Substitutions in a minibinder against a Methylobacterium DUF6894 protein

The target is a DUF6894 domain-containing protein from an unclassified Methylobacterium.

Target sequence: MPRFYFDFQTDSLRLDDEEGFEWESLETGRREALRTLGEIAKEALSKGNEQTLNASIRDVDGRVAYTATVTVTGTWHQASIEPVSRPRERG

Starting minibinder: SEVAEAKRFAKAFNNVKYPLIRRLKASDDRAEQGRLIAEIRDLMDSFARESRKRFSGDDSFLILDYTLPNSLIALNEAIDAVEARR

Folding the sequences together gives this model.
């Protein structure tokens, strides 16, 4: 099976996949990478993050075969309601 | 930095997890396969819990949100490989 590497990047973070995955095809890898990117984006929204999230699939030669980007943004519009943005403490 | 610490923590987790995944893929003993699957799942749960205790930054949590789904994909790939040999 071909081996592919799923890399993840934001403006402030870079994660290079060192192990990779043996997928039957690039299309299988694309679906899994997009699903993972969607889960990351879902969590970013729940935390109130504003980020650009990038995923790429790289082959064994280091060539990028696929890229995907999600932009997460949120905006408060009501001056009389102040957002609560500090992290919660957990025991 | 907290991000550098989170990267080191994720790397240490991967260094323990991937040898177990390789042992699972190589195993022909169903009882051993079951133990390895449970051990890998326990490591993933511990990684998630300890990450939430140790880290608070958004980029640190992105490392968690990247690492755990990839770990689950790798585990499922190993399980599928074992099942194909039966």
């Amino acid at each position: 099976m071909p081996r592919f590497y799923f890399d993840f990047q934001t403006d402030s973070l870079r994660l290079d996949d060192e192990e990779g995955f043996e997928w039957e095809s690039l299309e299988t890898g694309r679906r899994e990478a997009l699903r993972t990117l969607g889960e990351i984006a879902k969590e970013a929204l729940s935390k109130g993050n504003e980020q650009t999230l990038n995923a790429s699939i790289r082959d064994v030669d280091g060539r990028v075969a696929y890229t995907a980007t999600v932009t997460v943004t949120g905006t408060w519009h009501q001056a009389s309601i102040e957002p609560v943005s500090r992290p919660r403490e957990r025991g | 930095s907290e991000v550098a610490e989170a990267k080191r923590f994720a790397k240490a987790f991967n260094n323990v997890k991937y040898p177990l995944i390789r042992r699972l893929k190589a195993s022909d003993d169903r009882a051993e396969q079951g133990r390895l699957i449970a051990e890998i799942r326990d490591l993933m749960d511990s990684f998630a819990r300890e990450s939430r205790k140790r880290f608070s930054g958004d980029d640190s949590f992105l490392i968690l949100d990247y690492t755990l789904p990839n770990s689950l994909i790798a585990l499922n790939e190993a399980i599928d490989a074992v099942e194909a040999r039966r």

All the structures and binding effects described here come from computation, and none has been measured.

What happens if, in helix 3 of the binder, we change Asp59 to Gln and Ile63 to Thr?

Result: The variant is predicted to bind far more weakly, so the starting design stays. Asp59 originally hydrogen-bonds to target Ser12 and touches Leu13, while binder Ile63 lies against target Leu13 and Leu15. The variant cannot be placed reliably, but a longer side chain at 59 and a more polar one at 63 could each disturb this patch.

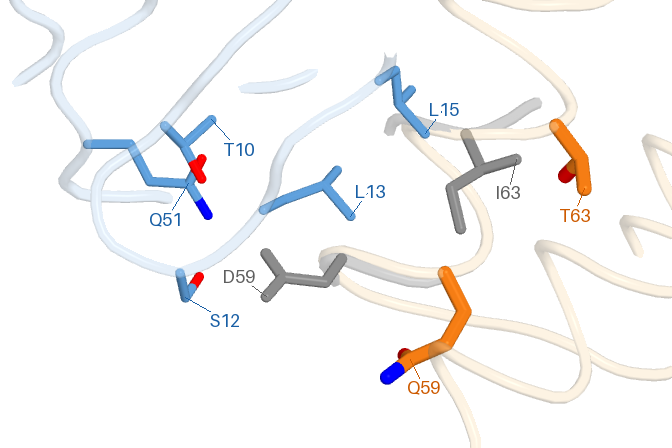
Asp59 to Gln and Ile63 to Thr, overlaid on the earlier pose, with old side chains gray, new ones orange and target residues, including Ser12, Leu13 and Leu15, blue. Here and below, any dashes link polar atoms that lie close in one sampled model; the description keeps to bonds found in a majority of the models.

How does the binder fare with Asp59 to Val, Leu62 to Asp and Ile73 to Tyr?

Result: The calculation strongly disfavors the set and finds no dependable binding arrangement. Valine cannot keep the side-chain hydrogen bond to target Ser12, and aspartate brings a charge where leucine covers the target's hydrophobic Phe8 and Leu13. Tyrosine adds bulk beside target Phe21 and Glu32. Any of these could contribute.

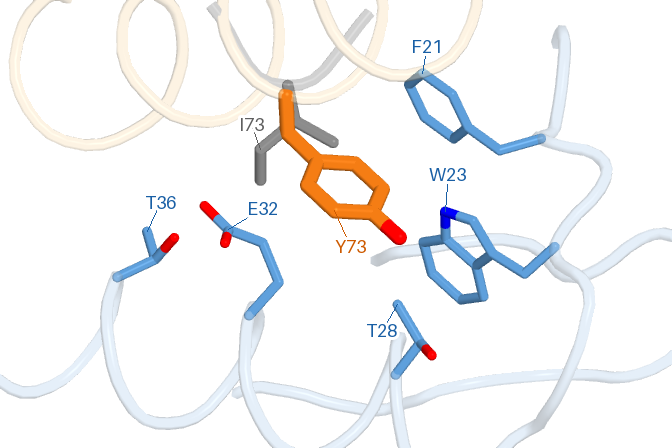
Ile73 to Tyr, with target Phe21, Trp23 and Glu32.

What about two neighbors in helix 3, Asp65 to His and Tyr66 to His?

Result: The predicted effect is strongly negative, and the new contacts are uncertain. In the starting binder, Asp65 rests against target Ile40 and Glu43. Binder Tyr66 sits among target Phe6, Phe8 and Leu15 and hydrogen-bonds to the Phe6 backbone, a reach that the shorter histidine probably lacks.

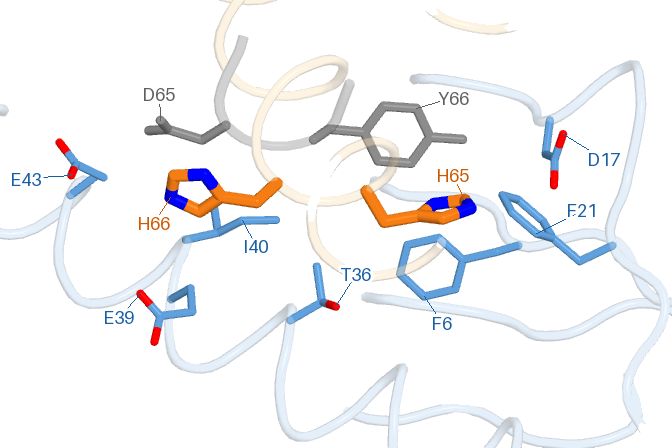
Tyr66 to His and Asp65 to His, with target Phe6, Ile40 and Glu43.

Suppose we combine Lys7 to Leu, in the binder's helix 1, with Leu62 to Trp and Ile73 to Glu. What follows?

Result: The combination is predicted to be highly deleterious, leaving no trustworthy model of the complex. Leucine cannot reproduce lysine's hydrogen bond to the backbone of target Arg14. Tryptophan may crowd target Phe8 and Leu13, and glutamate may be repelled by target Glu32.

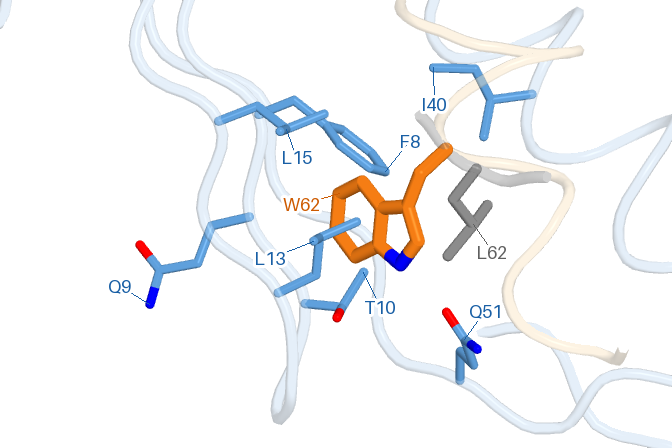
Leu62 to Trp, overlaid on the earlier pose, with target Phe8, Leu13 and Ile40.

What should we expect from binder Asp58 to Glu and Tyr66 to Gln?

Result: Binding is predicted to be much weaker, with the binder's placement unresolved. Asp58 has no lasting contact with the target here, so suspicion falls on position 66. Glutamine can form hydrogen bonds, but it has no ring to set against target Phe6 and Phe8.

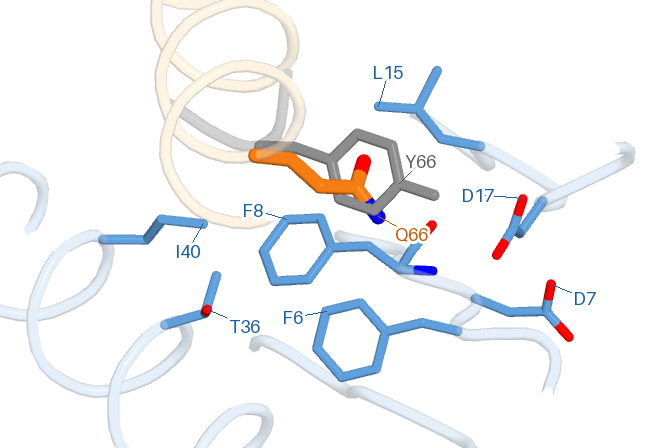
Tyr66 to Gln, with target Phe6, Phe8 and Leu15.

And if the binder takes Arg22 to Lys, Asp59 to His and Leu62 to Lys?

Result: This variant is heavily disfavored by the calculation, and the starting design remains the best design so far. Without a reliable structure, we can only reason from the old contacts. Lys22 could in principle preserve the salt bridge from helix 1 to target Glu19. Likelier causes are a disturbed hydrogen bond to target Ser12 and a charge beside target Phe8 and Leu13.

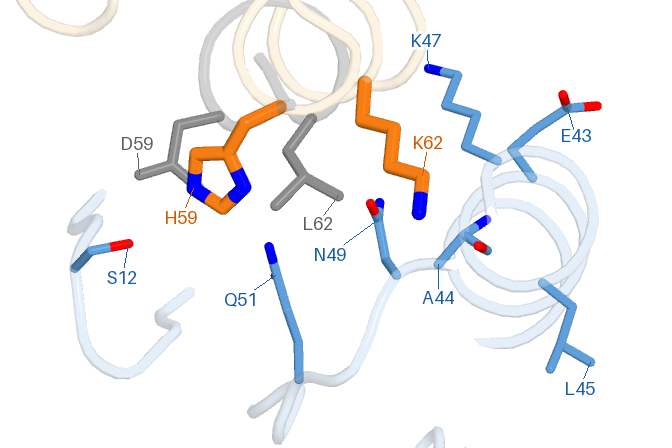
Leu62 to Lys and Asp59 to His, overlaid on the earlier pose, with target Ser12, Glu43 and Lys47.

What do Leu62 to Phe and Pro69 to Tyr, both in helix 3, do for the binder?

Result: The variant is predicted to bind more tightly, and both substitutions are carried forward. Phe62 keeps target Phe8, gives up Leu13 and reaches Thr10, Ile40, Ala44, Gln51 and Leu53. Binder Tyr69 adds target Glu39 and Ile40 to proline's contact with Thr36. Broader packing may explain the gain, as may removing a proline, which tends to strain a helix.

Elsewhere, binder Tyr66 gains a hydrogen bond to the backbone of target Asp17, while binder Lys7, Phe61 and Asp65 lose their respective interactions with target Arg14, Lys47 and Ile40.

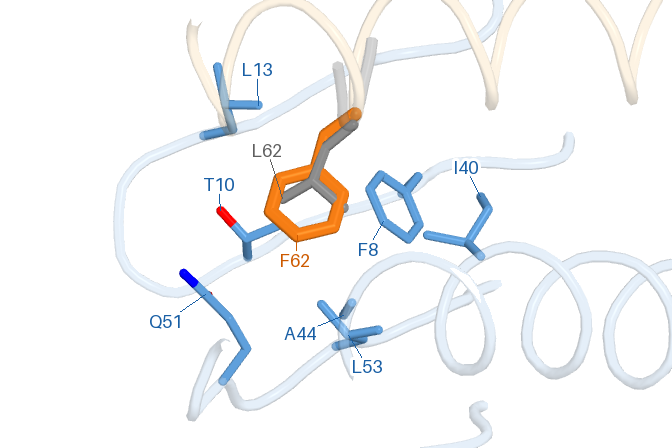
Leu62 to Phe, with target Phe8, Thr10, Ile40 and Leu53.

Building on that binder, what is the effect of Ile63 to Ser and Tyr66 to Phe?

Result: The predicted effect is large and negative. Ser63 holds on to target Leu15 but loses Leu13. Binder Phe66 touches a wider area, including target Phe6, Asp7, Thr36 and Ile40, yet without a hydroxyl it loses the hydrogen bonds to the Phe6 and Asp17 backbone. Extra packing apparently cannot offset these combined losses.

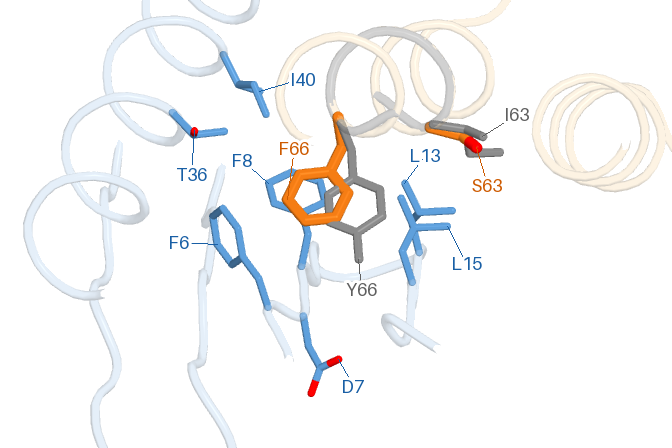
Tyr66 to Phe and Ile63 to Ser, with target Phe6, Phe8, Leu13 and Leu15.

How about binder Ile63 to Leu with Ile73 to Tyr?

Result: The pair is predicted to bind far more weakly. Tyr73 keeps target Phe21 and Glu32 and adds packing and a hydrogen bond with Trp23, while binder Leu63 loses target Leu13. Isoleucine's shape may matter at either position, but the contacts do not readily explain so large a drop.

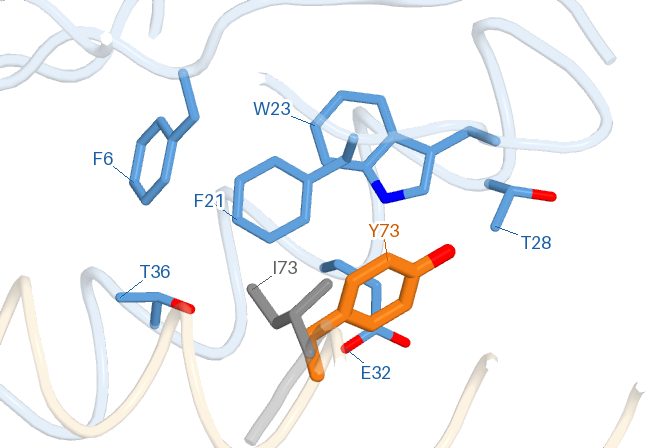
Ile73 to Tyr, with target Phe21, Trp23 and Glu32.

What if helix 3 of the binder takes Phe62 to Ile, Tyr69 to Gln and Glu77 to Ile?

Result: This step is predicted to be beneficial, and all three substitutions enter the best design so far. Ile62 covers a smaller patch, target Phe8, Thr10 and Leu13. Binder Gln69 lets go of target Ile40, keeps Thr36 and Glu39, and hydrogen-bonds to Arg35. Binder Ile77 settles against target Phe21, where glutamate only grazes Phe21, Glu22 and Trp23. Removing a negative charge near target Glu22 may help, though no substitution can be credited alone.

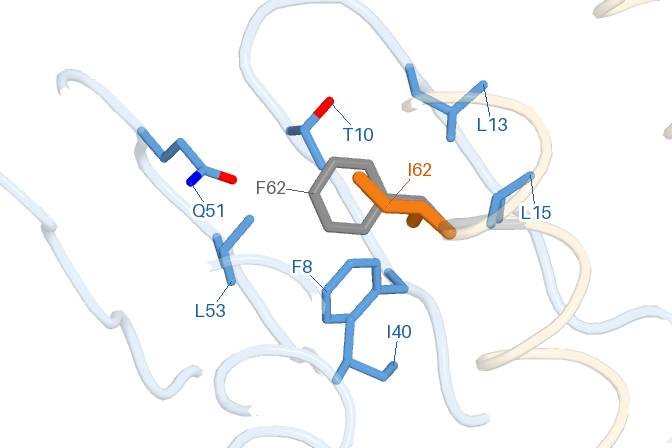
Phe62 to Ile, with target Phe8, Thr10 and Leu13.

Where does Ser56 to Gly, in a binder loop, together with Gln69 to His leave us?

Result: The pair is predicted to be neutral and is not kept. Position 56 makes no steady contact in either form. His69 still meets target Thr36 and Glu39 but lacks the hydrogen bond to Arg35, and binder Ile62 slips off target Thr10. Neither interaction therefore seems essential.

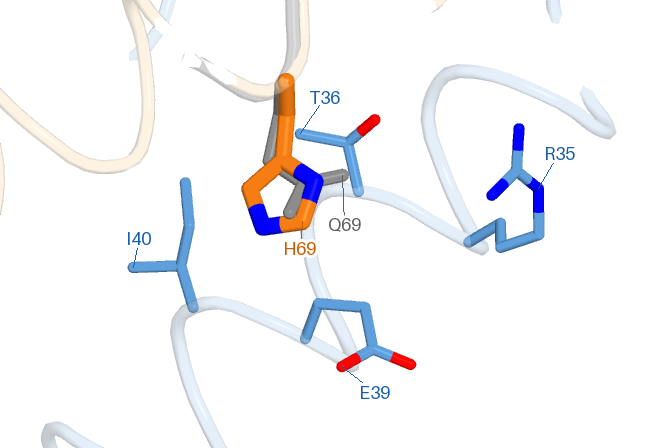
Gln69 to His, with target Arg35, Thr36 and Glu39.

What comes of binder Ile62 to Val, Asp65 to Asn and Ile73 to Met?

Result: Predicted binding is about the same, so the best design so far stands. Val62 retains target Phe8 and Leu13 but not Thr10. Binder Asn65 rests on target Ile40, which aspartate only brushes. Binder Met73 trades target Trp23 for Phe6 while keeping Phe21 and Glu32. Medium-sized aliphatic side chains seem to serve at both 62 and 73.

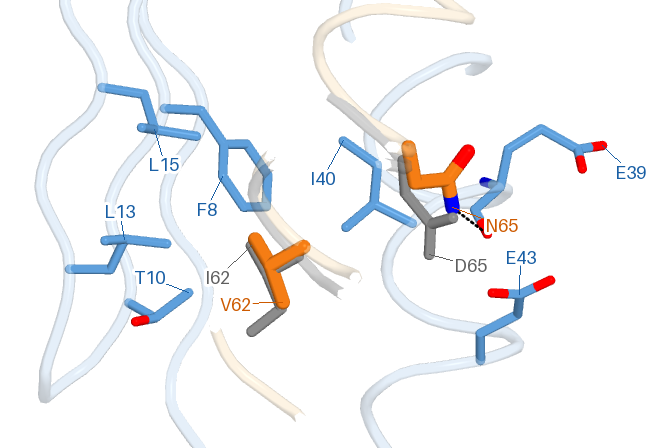
Ile62 to Val and Asp65 to Asn, with target Phe8, Leu13 and Ile40.

How does the binder respond to Lys11 to Glu and Lys25 to Arg in helix 1, plus Asp65 to Thr?

Result: The calculation shows no clear preference, and the set is not adopted. Glu11 loses the salt bridge to target Glu18, whereas binder Arg25 maintains the one to target Glu22. Binder Thr65 meets target Glu39 and Ile40, binder Phe61 gains target Glu43, and binder Ile62 loses target Thr10. The broken bridge may be dispensable, or the new contacts may compensate.

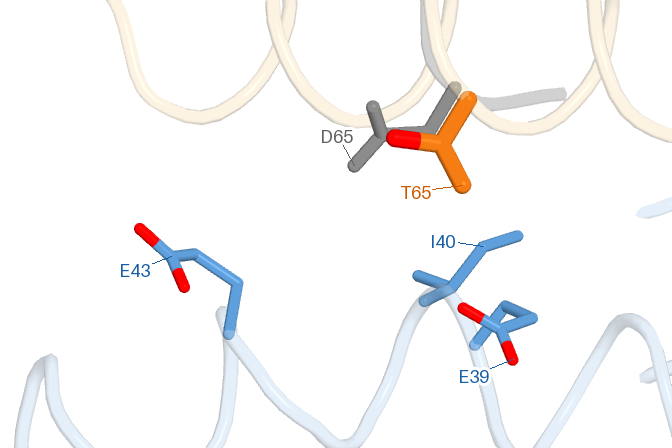
Asp65 to Thr, with target Glu39, Ile40 and Glu43.

What would you expect of binder Tyr66 to Thr, Ile73 to Tyr and Ala74 to Trp?

Result: The set is predicted to be strongly deleterious, and no credible docked structure emerges. Threonine is probably too short to replace tyrosine's hydrogen bonds to the backbone of target Phe6 and Asp17. Large rings at 73 and 74 may also crowd target Phe21.

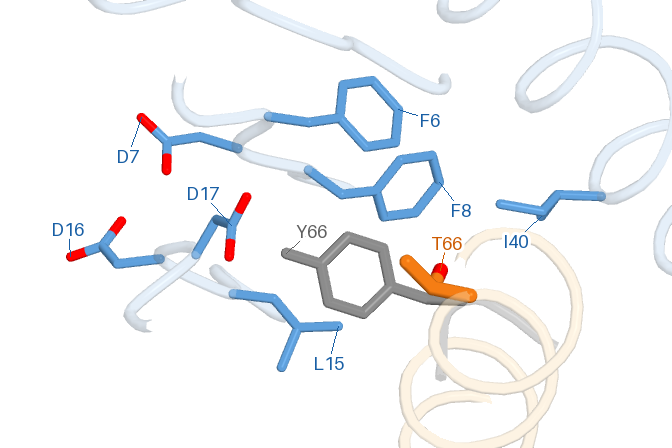
Tyr66 to Thr, with target Phe6, Phe8 and Asp17.

What about Val3 to Tyr and Arg22 to Met in the binder's helix 1, along with Ile63 to Ala?

Result: The variant is predicted to bind more weakly. Ala63 keeps target Leu15 but loses Leu13, and binder Met22 gives up the salt bridge to target Glu19. Binder Tyr3 now leans on target Leu13, which valine hardly reaches, and binder Lys17 pairs with target Glu19, perhaps cushioning the loss.

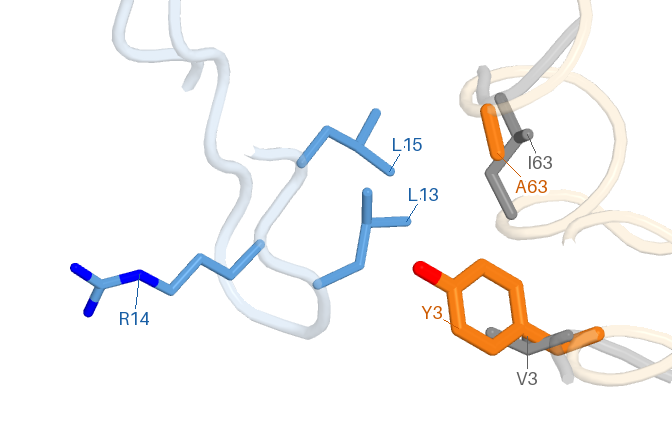
Ile63 to Ala and Val3 to Tyr, with target Leu13, Arg14 and Leu15.

What do two aromatic substitutions in the binder, Asp65 to Phe and Gln69 to Tyr, bring?

Result: The predicted effect is neutral, and neither is retained. Phe65 lies against target Glu43. Binder Tyr69 exchanges the hydrogen bond to target Arg35 for contact with Ile40, while binder Ile62 loses target Thr10. This target helix seems to accept larger side chains without rewarding them.

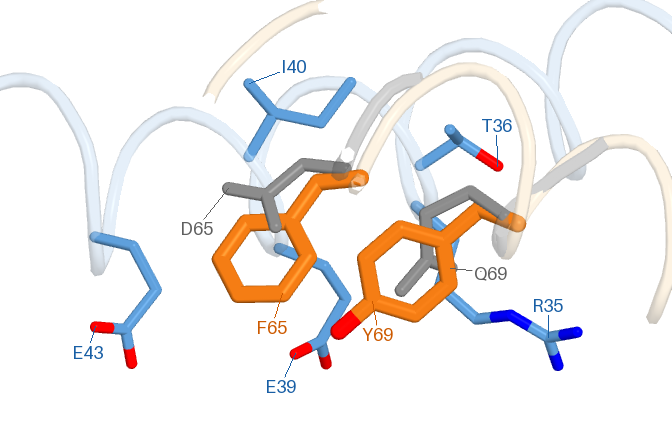
Gln69 to Tyr and Asp65 to Phe, with target Arg35, Ile40 and Glu43.

What happens with binder Asp58 to Trp and Asp59 to Val?

Result: The pair is strongly disfavored by the calculation, and the binder's position becomes uncertain. In the best design so far, Asp58 touches target Lys47, and binder Asp59 hydrogen-bonds to target Ser12. Valine cannot supply that bond, which is a plausible cause, although tryptophan's bulk may contribute.

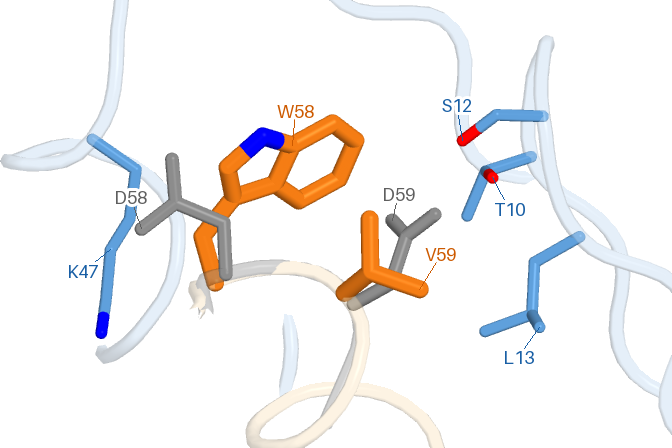
Asp58 to Trp and Asp59 to Val, overlaid on the earlier pose, with target Ser12, Leu13 and Lys47.

The best design overall differs from the start by Leu62 to Ile, Pro69 to Gln and Glu77 to Ile. It is predicted to bind far more tightly than the starting design, with a confidently modelled interface.

Final sequence: SEVAEAKRFAKAFNNVKYPLIRRLKASDDRAEQGRLIAEIRDLMDSFARESRKRFSGDDSFIILDYTLQNSLIALNIAIDAVEARR

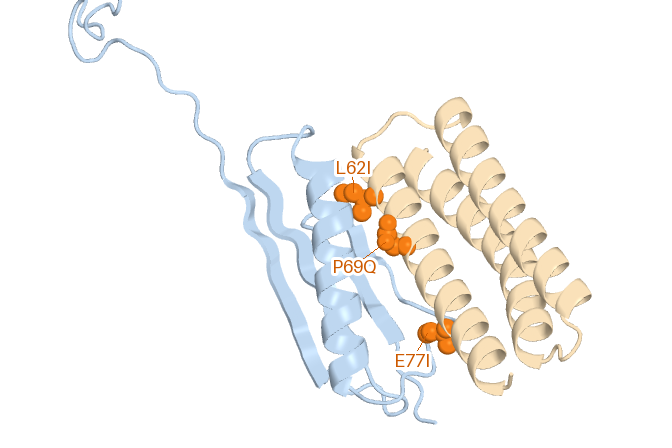
The final complex, with the target pale blue, the binder pale orange and the side chains that differ from the start as orange spheres.

So what does this target want from a binder? Every step changes several residues, so preferences at single positions are inferences. The predictions favor an interface carried by helix 3, with Asp59 hydrogen-bonding to target Ser12 and binder Ile63 covering target Leu13 and Leu15. At 66 they favor tyrosine, whose ring meets target Phe6, Phe8 and Leu15 and whose hydroxyl can bond to the backbone. Every variant that alters one of these three binder residues is disfavored, even with replacements as similar as leucine at 63 or phenylalanine at 66.

Around that core, the predictions favor hydrophobic side chains: isoleucine or valine at 62 against target Phe8, where phenylalanine is also accommodated, and isoleucine or methionine at 73 with isoleucine at 77 against target Phe21. Positions 65 and 69 are more permissive, with glutamine, histidine and tyrosine all accepted at 69. In helix 1, binder Lys11, Arg22 and Lys25 pair with target Glu18, Glu19 and Glu22, although the first of these bridges appears replaceable. The choices to avoid, seen only in disfavored combinations, include a charge or tryptophan at 62, tyrosine or glutamate at 73, and the replacements tried for binder Asp59, Ile63 and Tyr66.